# Reviewing a nanobody against an archaeal isochorismatase family protein

The target is a putative isochorismatase family protein from an uncultured archaeon, and the sequence shown may be one domain of it.

Target sequence: MKKAIIVADMLNDFVTGRLGSVRAQKIVPNIANLIKKARKQGIPIIYLRDVHTPTDREMKIWGEHAMKGTKGSEIIPELKPESADIVIEKRWYGGFPNTGLPEILKKMGIDTLIFTGVSTDICIQNDVAFAYFSGFDTIVLRDSTASIDEEAHEYALKYMKNIYGTEITTSDRVL

The binder is a 113-residue nanobody, starting from: DVQLQASGGGSVQAGGSLRLSCVASQNISDFSLVGWYRQVPGSQRERVALIYGRRIRYAGSVEGRFTISRDNAKNSIYLQMNNLKPEDSAVYYCRAERTAEYWGQGTQVTVSS

Computed backbone of the complex, before any changes:
Amino acid sequence: MKKAIIVADMLNDFVTGRLGSVRAQKIVPNIANLIKKARKQGIPIIYLRDVHTPTDREMKIWGEHAMKGTKGSEIIPELKPESADIVIEKRWYGGFPNTGLPEILKKMGIDTLIFTGVSTDICIQNDVAFAYFSGFDTIVLRDSTASIDEEAHEYALKYMKNIYGTEITTSDRVL
Amino acid sequence: DVQLQASGGGSVQAGGSLRLSCVASQNISDFSLVGWYRQVPGSQRERVALIYGRRIRYAGSVEGRFTISRDNAKNSIYLQMNNLKPEDSAVYYCRAERTAEYWGQGTQVTVSS
Repeated sequence: MKKAIIVADMLNDFVTGRLGSVRAQKIVPNIANLIKKARKQGIPIIYLRDVHTPTDREMKIWGEHAMKGTKGSEIIPELKPESADIVIEKRWYGGFPNTGLPEILKKMGIDTLIFTGVSTDICIQNDVAFAYFSGFDTIVLRDSTASIDEEAHEYALKYMKNIYGTEITTSDRVL
Repeated sequence: DVQLQASGGGSVQAGGSLRLSCVASQNISDFSLVGWYRQVPGSQRERVALIYGRRIRYAGSVEGRFTISRDNAKNSIYLQMNNLKPEDSAVYYCRAERTAEYWGQGTQVTVSS
């Protein structure tokens, strides 16, 4: 079993900025501790980074966020990627469409993905769906994922467990 | 340092309407999330409506009857409540959030059958 950790959209705009929240801030220490442990074990860290232009369809739903060339689209300093980490830019709710992520995972021999980041009911849920369809085992860390709405967070965890067989666990138990 | 002042509650017969207002002490556009929650004694606060980005979400029990809005010029968040039912009776709290969360003091809504 070969694992990789996904850190999805832990960007300034989604943590403290325009679309930030207390719940997104609360998971930061858990992710930081997890990726530190993972690097020591040689487990790859893959960041998914939302990068938008003004014409992207999401602008109608959310307004401008994570815009190319802005601090809002940068990964928060507390989780700064290291040189060995992989950073995938995306324009959709998930990191699989048109990004090269599936090819990278295949070349690395990864079969299991551990998901962290935001939002549980949006980007995480969509990434888990794509990972499941692509034949990956999926693990979601309930203490390292967050939504703006606790009800939406819990429903998304239940949905992924029941529909995709996703393992729901915590950052201190997964490694 | 951020104050939220909720008002507009009261008593109304079933089928009636009320409009709740929440005035913030700082520019309401500075928050990523604004919303209304409600609580009956002995229960947890539940989401009624929220605005996050440009997206609006409603509790299923109020969808089609309640409308959340904001007026940046008046630094205010509103909840228009139409076709009120006895089960809508609760204390209603406004909320604003970005790096910290802030709550209004609550305003009582009582709907009689």

The target's site includes a loop from Gly17 to Ser21, flanked by helical Thr16 and Val22. It also offers hydrophobic Ile61, Trp62 and Ile148 and acidic Asp121, Asp149 and Glu151.

Numbering is sequential along each chain and follows no antibody scheme. Each design modifies the best one so far, called the template. All structures and binding effects are computed and await confirmation by experiment.

## 1. A100S

Ala100 in the binder's CDR3 only grazes target Val22. For A100S, predicted binding is steady. Serine makes the same marginal contact, so its hydroxyl probably finds no useful partner. The template keeps alanine.

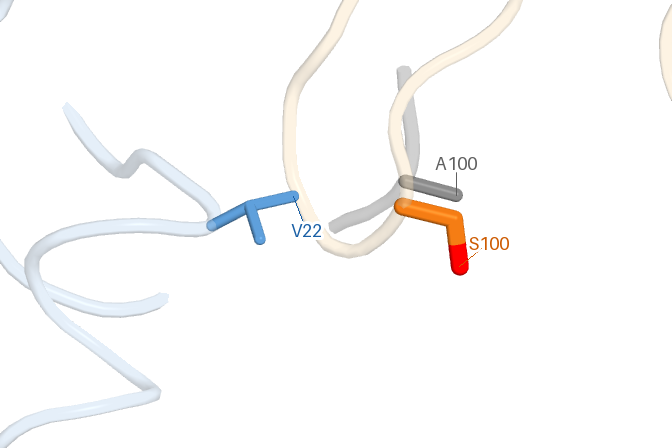
A100S beside target Val22, with the old side chain gray, the new one orange and target residues blue. Throughout, dashed lines are the polar contacts of just the one model drawn; the description keeps to bonds found in a majority of the models.

## 2. R98H

CDR3 Arg98 lies against target Thr16 and Gly17 and hydrogen-bonds to the Thr16 backbone, while its own backbone bonds to target Gln25. Once R98H is made, the binder is expected to grip more loosely than the template. Histidine merely brushes Thr16, probably lacking the reach to replace arginine, which stays.

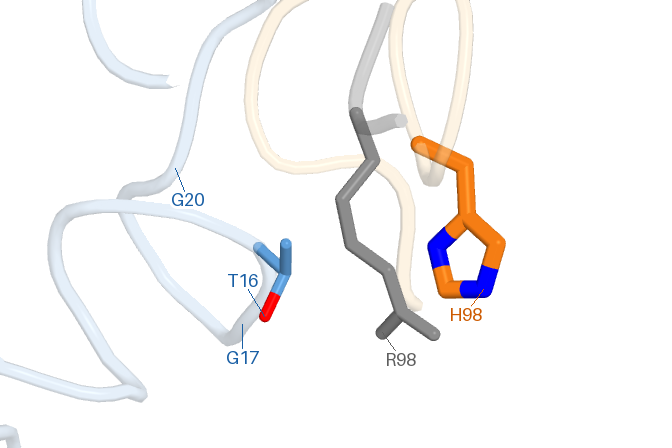
R98H with target Thr16, Gly17 and Gly20.

## 3. E97Y

CDR3 Glu97 rests on target Ser21 and Val22, hydrogen-bonds to the Val22 backbone and forms a salt bridge with target Arg23. If E97Y is tested, it is predicted to come out far behind the template. Tyrosine cannot be placed reliably, but a bulky ring plausibly fits badly where a carboxylate meets the backbone. The change is dropped.

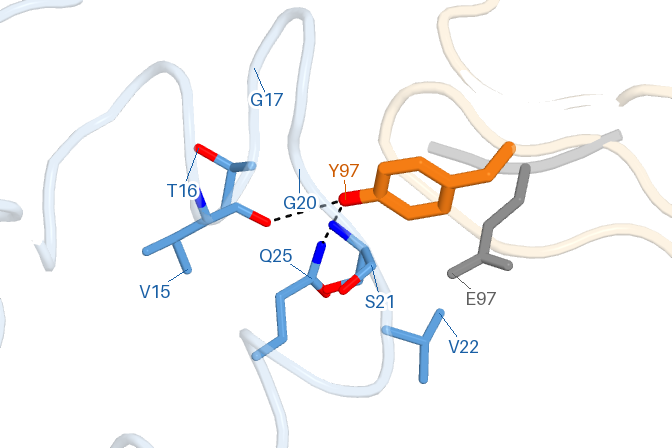
E97Y with target residues including Ser21, Val22 and Gln25.

## 4. Y52D

CDR2 Tyr52 sits among target Leu19, Trp62 and Ile148 and hydrogen-bonds to the Leu19 backbone. If Y52D is introduced, modelled binding weakens. The new contacts are uncertain, though a small, charged aspartate seems a poor substitute for an aromatic ring among hydrophobic neighbors. Tyrosine stays.

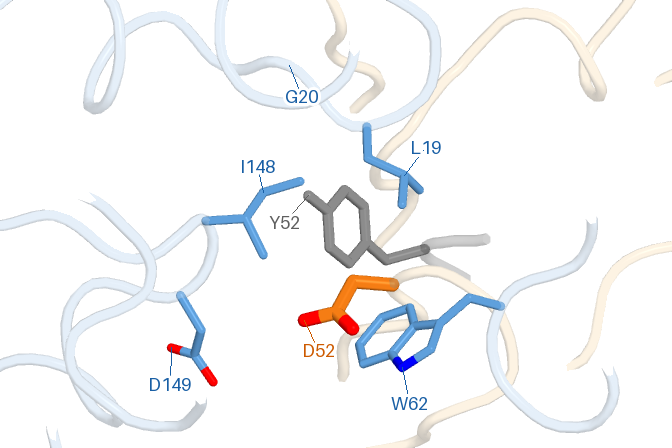
Y52D with target Leu19, Gly20, Trp62, Ile148 and Asp149.

## 5. S32D

CDR1 Ser32 touches target Leu19 and hydrogen-bonds to the backbone of target Gly20. Carrying S32D, the modelled complex appears far less stable than the template. No dependable geometry emerges. Aspartate is larger and cannot donate a hydrogen bond as serine does, which may matter this close to the loop. Serine is retained.

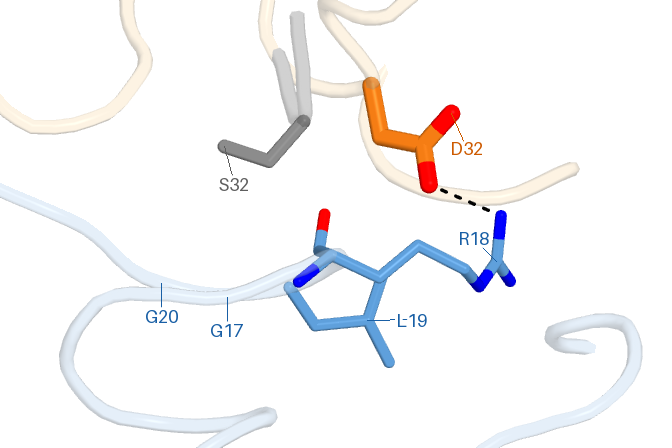
S32D beside the target loop from Gly17 to Gly20.

## 6. R55P

CDR2 Arg55 leans on target Ile61 and Trp62. With R55P, the binder's predicted hold tightens. Proline keeps only the Trp62 contact, so added contacts do not explain the gain. Its ring may suit the aromatic surface, or stiffen CDR2 in a favorable shape. This design becomes the template.

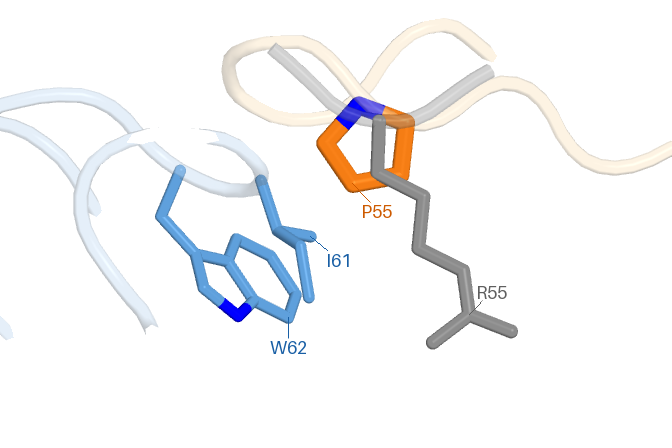
R55P with target Ile61 and Trp62.

## 7. R54K

In the new template, CDR2 Arg54 contacts target Ile61 and Trp62 and hydrogen-bonds to the backbone of target Met59. For R54K, computed binding is about the same. Lysine preserves the packing and bonds to the backbone of target Lys60 instead, so one flexible cation apparently substitutes for another. The template is unchanged.

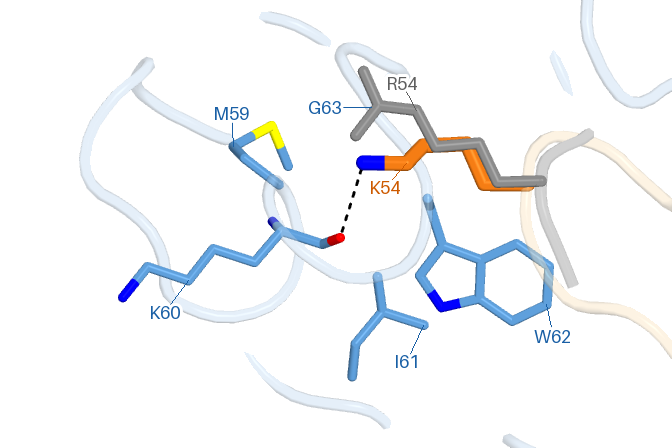
R54K with target residues Met59 to Gly63.

## 8. R54W

This design puts tryptophan in place of binder Arg54, next to target Met59, Ile61 and Trp62. Once R54W is made, the expected grip is far looser than the template's. Tryptophan lies against target Lys60 and Ile61, without the backbone bond or the Trp62 contact. Its rigid bulk may disturb how CDR2 sits, and the change is discarded.

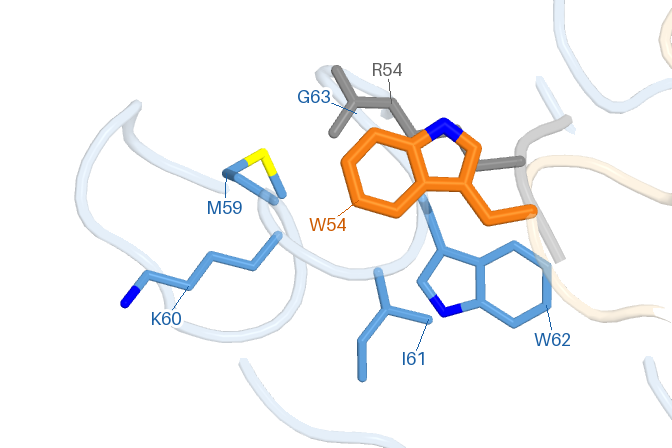
R54W with target residues Met59 to Gly63.

## 9. S32D

Binder Ser32 still meets target Leu19 and the Gly20 backbone in the template containing Pro55. Tested here, S32D is predicted to come out behind the template.

Aspartate trades serine's contacts for a salt bridge with target Arg18. Elsewhere, gains include a pairing of binder Glu101 with target Arg23, but binder Arg54 leaves target Trp62 and binder Thr99 leaves target Thr16. The new charge pairs apparently cannot repay the loss of serine's close fit, so serine stays.

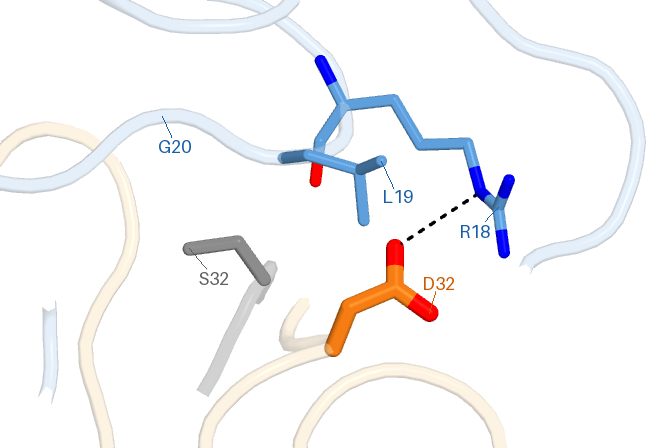
S32D with target Arg18, Leu19 and Gly20.

## 10. E97D

This change shortens binder Glu97, which touches target Ser21 and Val22, bonds to the Val22 backbone and pairs with Arg23. If E97D is introduced, predicted binding improves greatly.

Aspartate keeps the packing and backbone bond but gives up the salt bridge. Binder Arg95 now bonds to the backbone of target Ile148, and binder Leu50 meets target Asp149. The binder's framework Arg47 exchanges its salt bridge with target Glu151 for a backbone hydrogen bond. The shorter acid may let the whole binder settle more favorably. This design becomes the template.

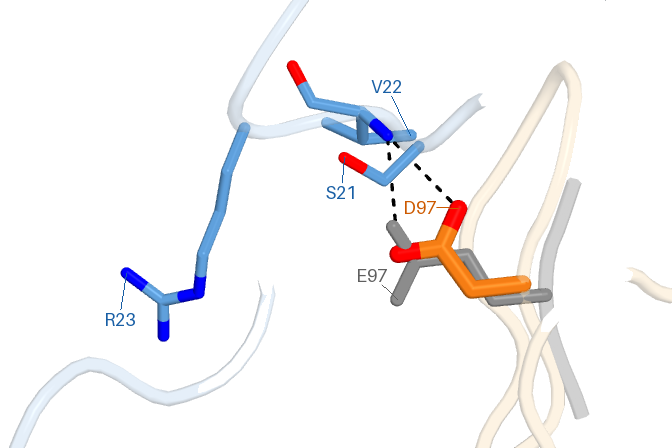
E97D with target Ser21, Val22 and Arg23.

## 11. A100S

Binder Ala100 remains at the fringe of target Val22 in the updated template. Carrying A100S, the computed complex appears about as stable as before. Serine again scarcely reaches Val22, suggesting a peripheral position. Alanine is kept.

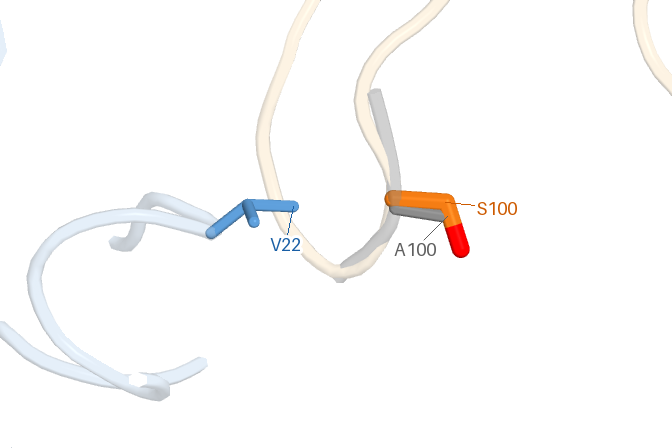
A100S beside target Val22.

## 12. R54G

Binder Arg54 now lies along target Ile61, Trp62 and Gly63 and bonds to the Met59 backbone. With R54G, the predicted hold is essentially unchanged.

Glycine only skims Ile61, but the backbone of binder Gly53 gains a hydrogen bond to target Arg18, and binder Arg47 returns to its salt bridge with target Glu151. Arginine's contacts seem dispensable or readily offset, which supports bulk as the trouble with tryptophan. The template is unchanged.

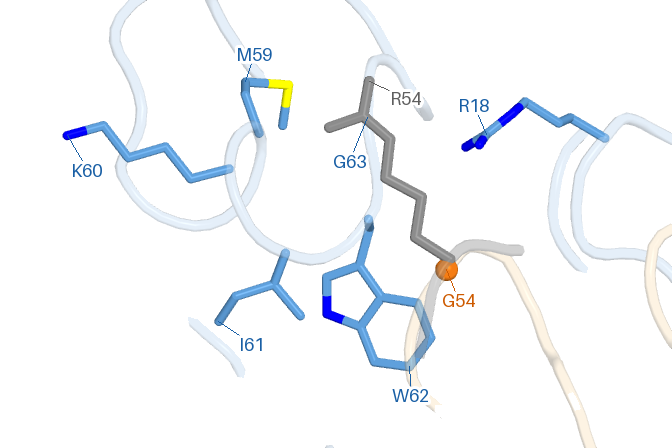
R54G with target Arg18 and Met59 to Gly63.

## 13. R95E

CDR3 Arg95 bonds to the backbone of target Ile148 and sits near the like charge of target Arg23. For R95E, predicted binding is far lower. The new arrangement is too uncertain to interpret. Glutamate cannot donate arginine's hydrogen bond and might be repelled by target Asp149, perhaps outweighing any attraction to Arg23. Arginine stays.

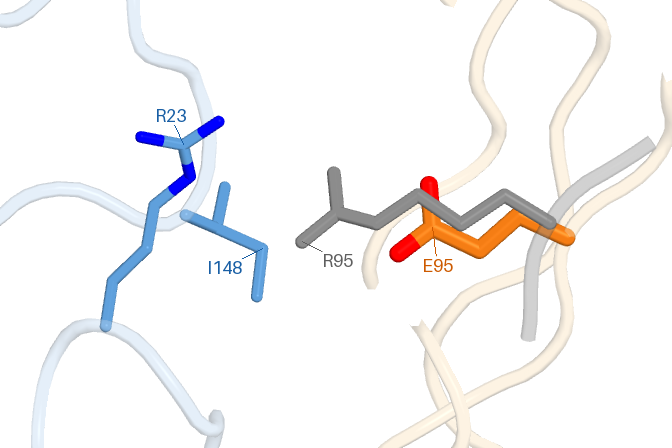
R95E with target Arg23 and Ile148.

## 14. G53D

CDR2 Gly53 makes only glancing contact with target Leu19. Once G53D is made, the binder is expected to grip more loosely than the template. Aspartate nevertheless rests on Leu19 and forms a salt bridge with target Arg18, while binder Arg47 pairs with target Glu151. These contacts do not explain the loss; the loop may need glycine's backbone freedom. Glycine is retained.

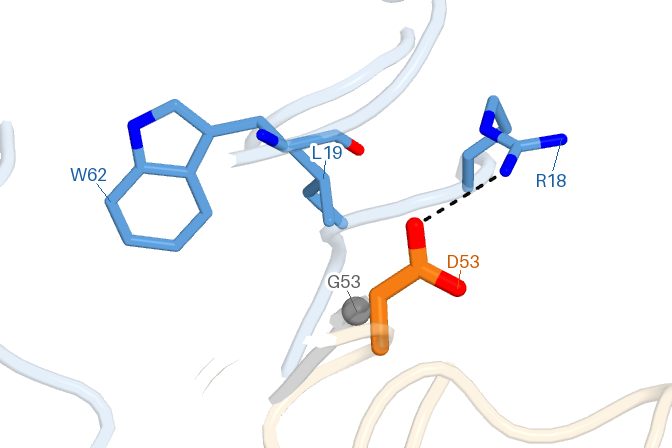
G53D with target Arg18, Leu19 and Trp62.

## 15. L33M and R54G

CDR1 Leu33 rests on target Ile148, while CDR2 Arg54 contacts target Met59 and Ile61 to Gly63. If L33M and R54G are tested together, they are predicted to come out ahead of the template.

Methionine keeps the Ile148 contact, and glycine just brushes Ile61. Binder Arg57 gains packing against target Asp149, while binder Arg95 loses its bond to Ile148 and binder Asp97 its packing against target Val22. Because R54G alone is neutral on this template, the gain likely involves methionine, whose flexible chain may fit Ile148 better. L33M is not tried alone, so it could depend on the glycine. Both changes are kept.

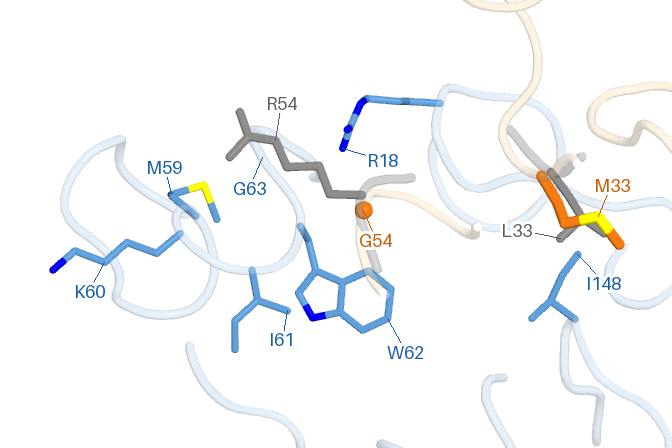
L33M and R54G with target Arg18, Met59 to Gly63, and Ile148.

## The resulting binder and what the target favors

The best design carries L33M, R54G, R55P and E97D. It is predicted to bind far better than the starting nanobody, and its interface is modelled with confidence.

Final sequence: DVQLQASGGGSVQAGGSLRLSCVASQNISDFSMVGWYRQVPGSQRERVALIYGGPIRYAGSVEGRFTISRDNAKNSIYLQMNNLKPEDSAVYYCRADRTAEYWGQGTQVTVSS

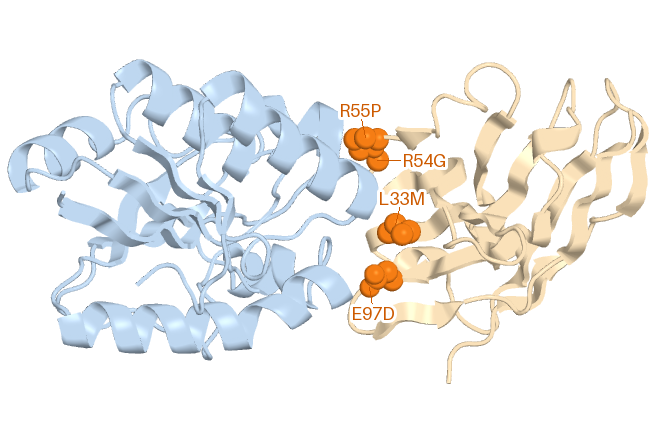
The final complex, with the target pale blue, the binder pale orange and side chains that differ from the start as orange spheres.

Along the target's Thr16 to Val22 stretch, the predictions favor binder side chains sized to hydrogen-bond with the backbone: a small serine at 32, a short acid at 97 and a long arginine at 98. Against target Leu19, Ile61, Trp62 and Ile148, they favor the binder's aromatic Tyr52, compact Pro55 and probably flexible Met33. Binder Arg47 and Arg57 complement the acidic patch around target Asp121 and Asp149, although neither is varied.

Binder position 53 does better with glycine than aspartate, and position 95 far better with arginine than glutamate. Position 100 accepts alanine or serine, and position 54 accepts arginine, lysine or glycine. The predictions argue against large aromatics at binder positions 54 and 97, histidine at 98, and acids at 32, 52, 53 and 95, even where an acid gains a salt bridge to target Arg18.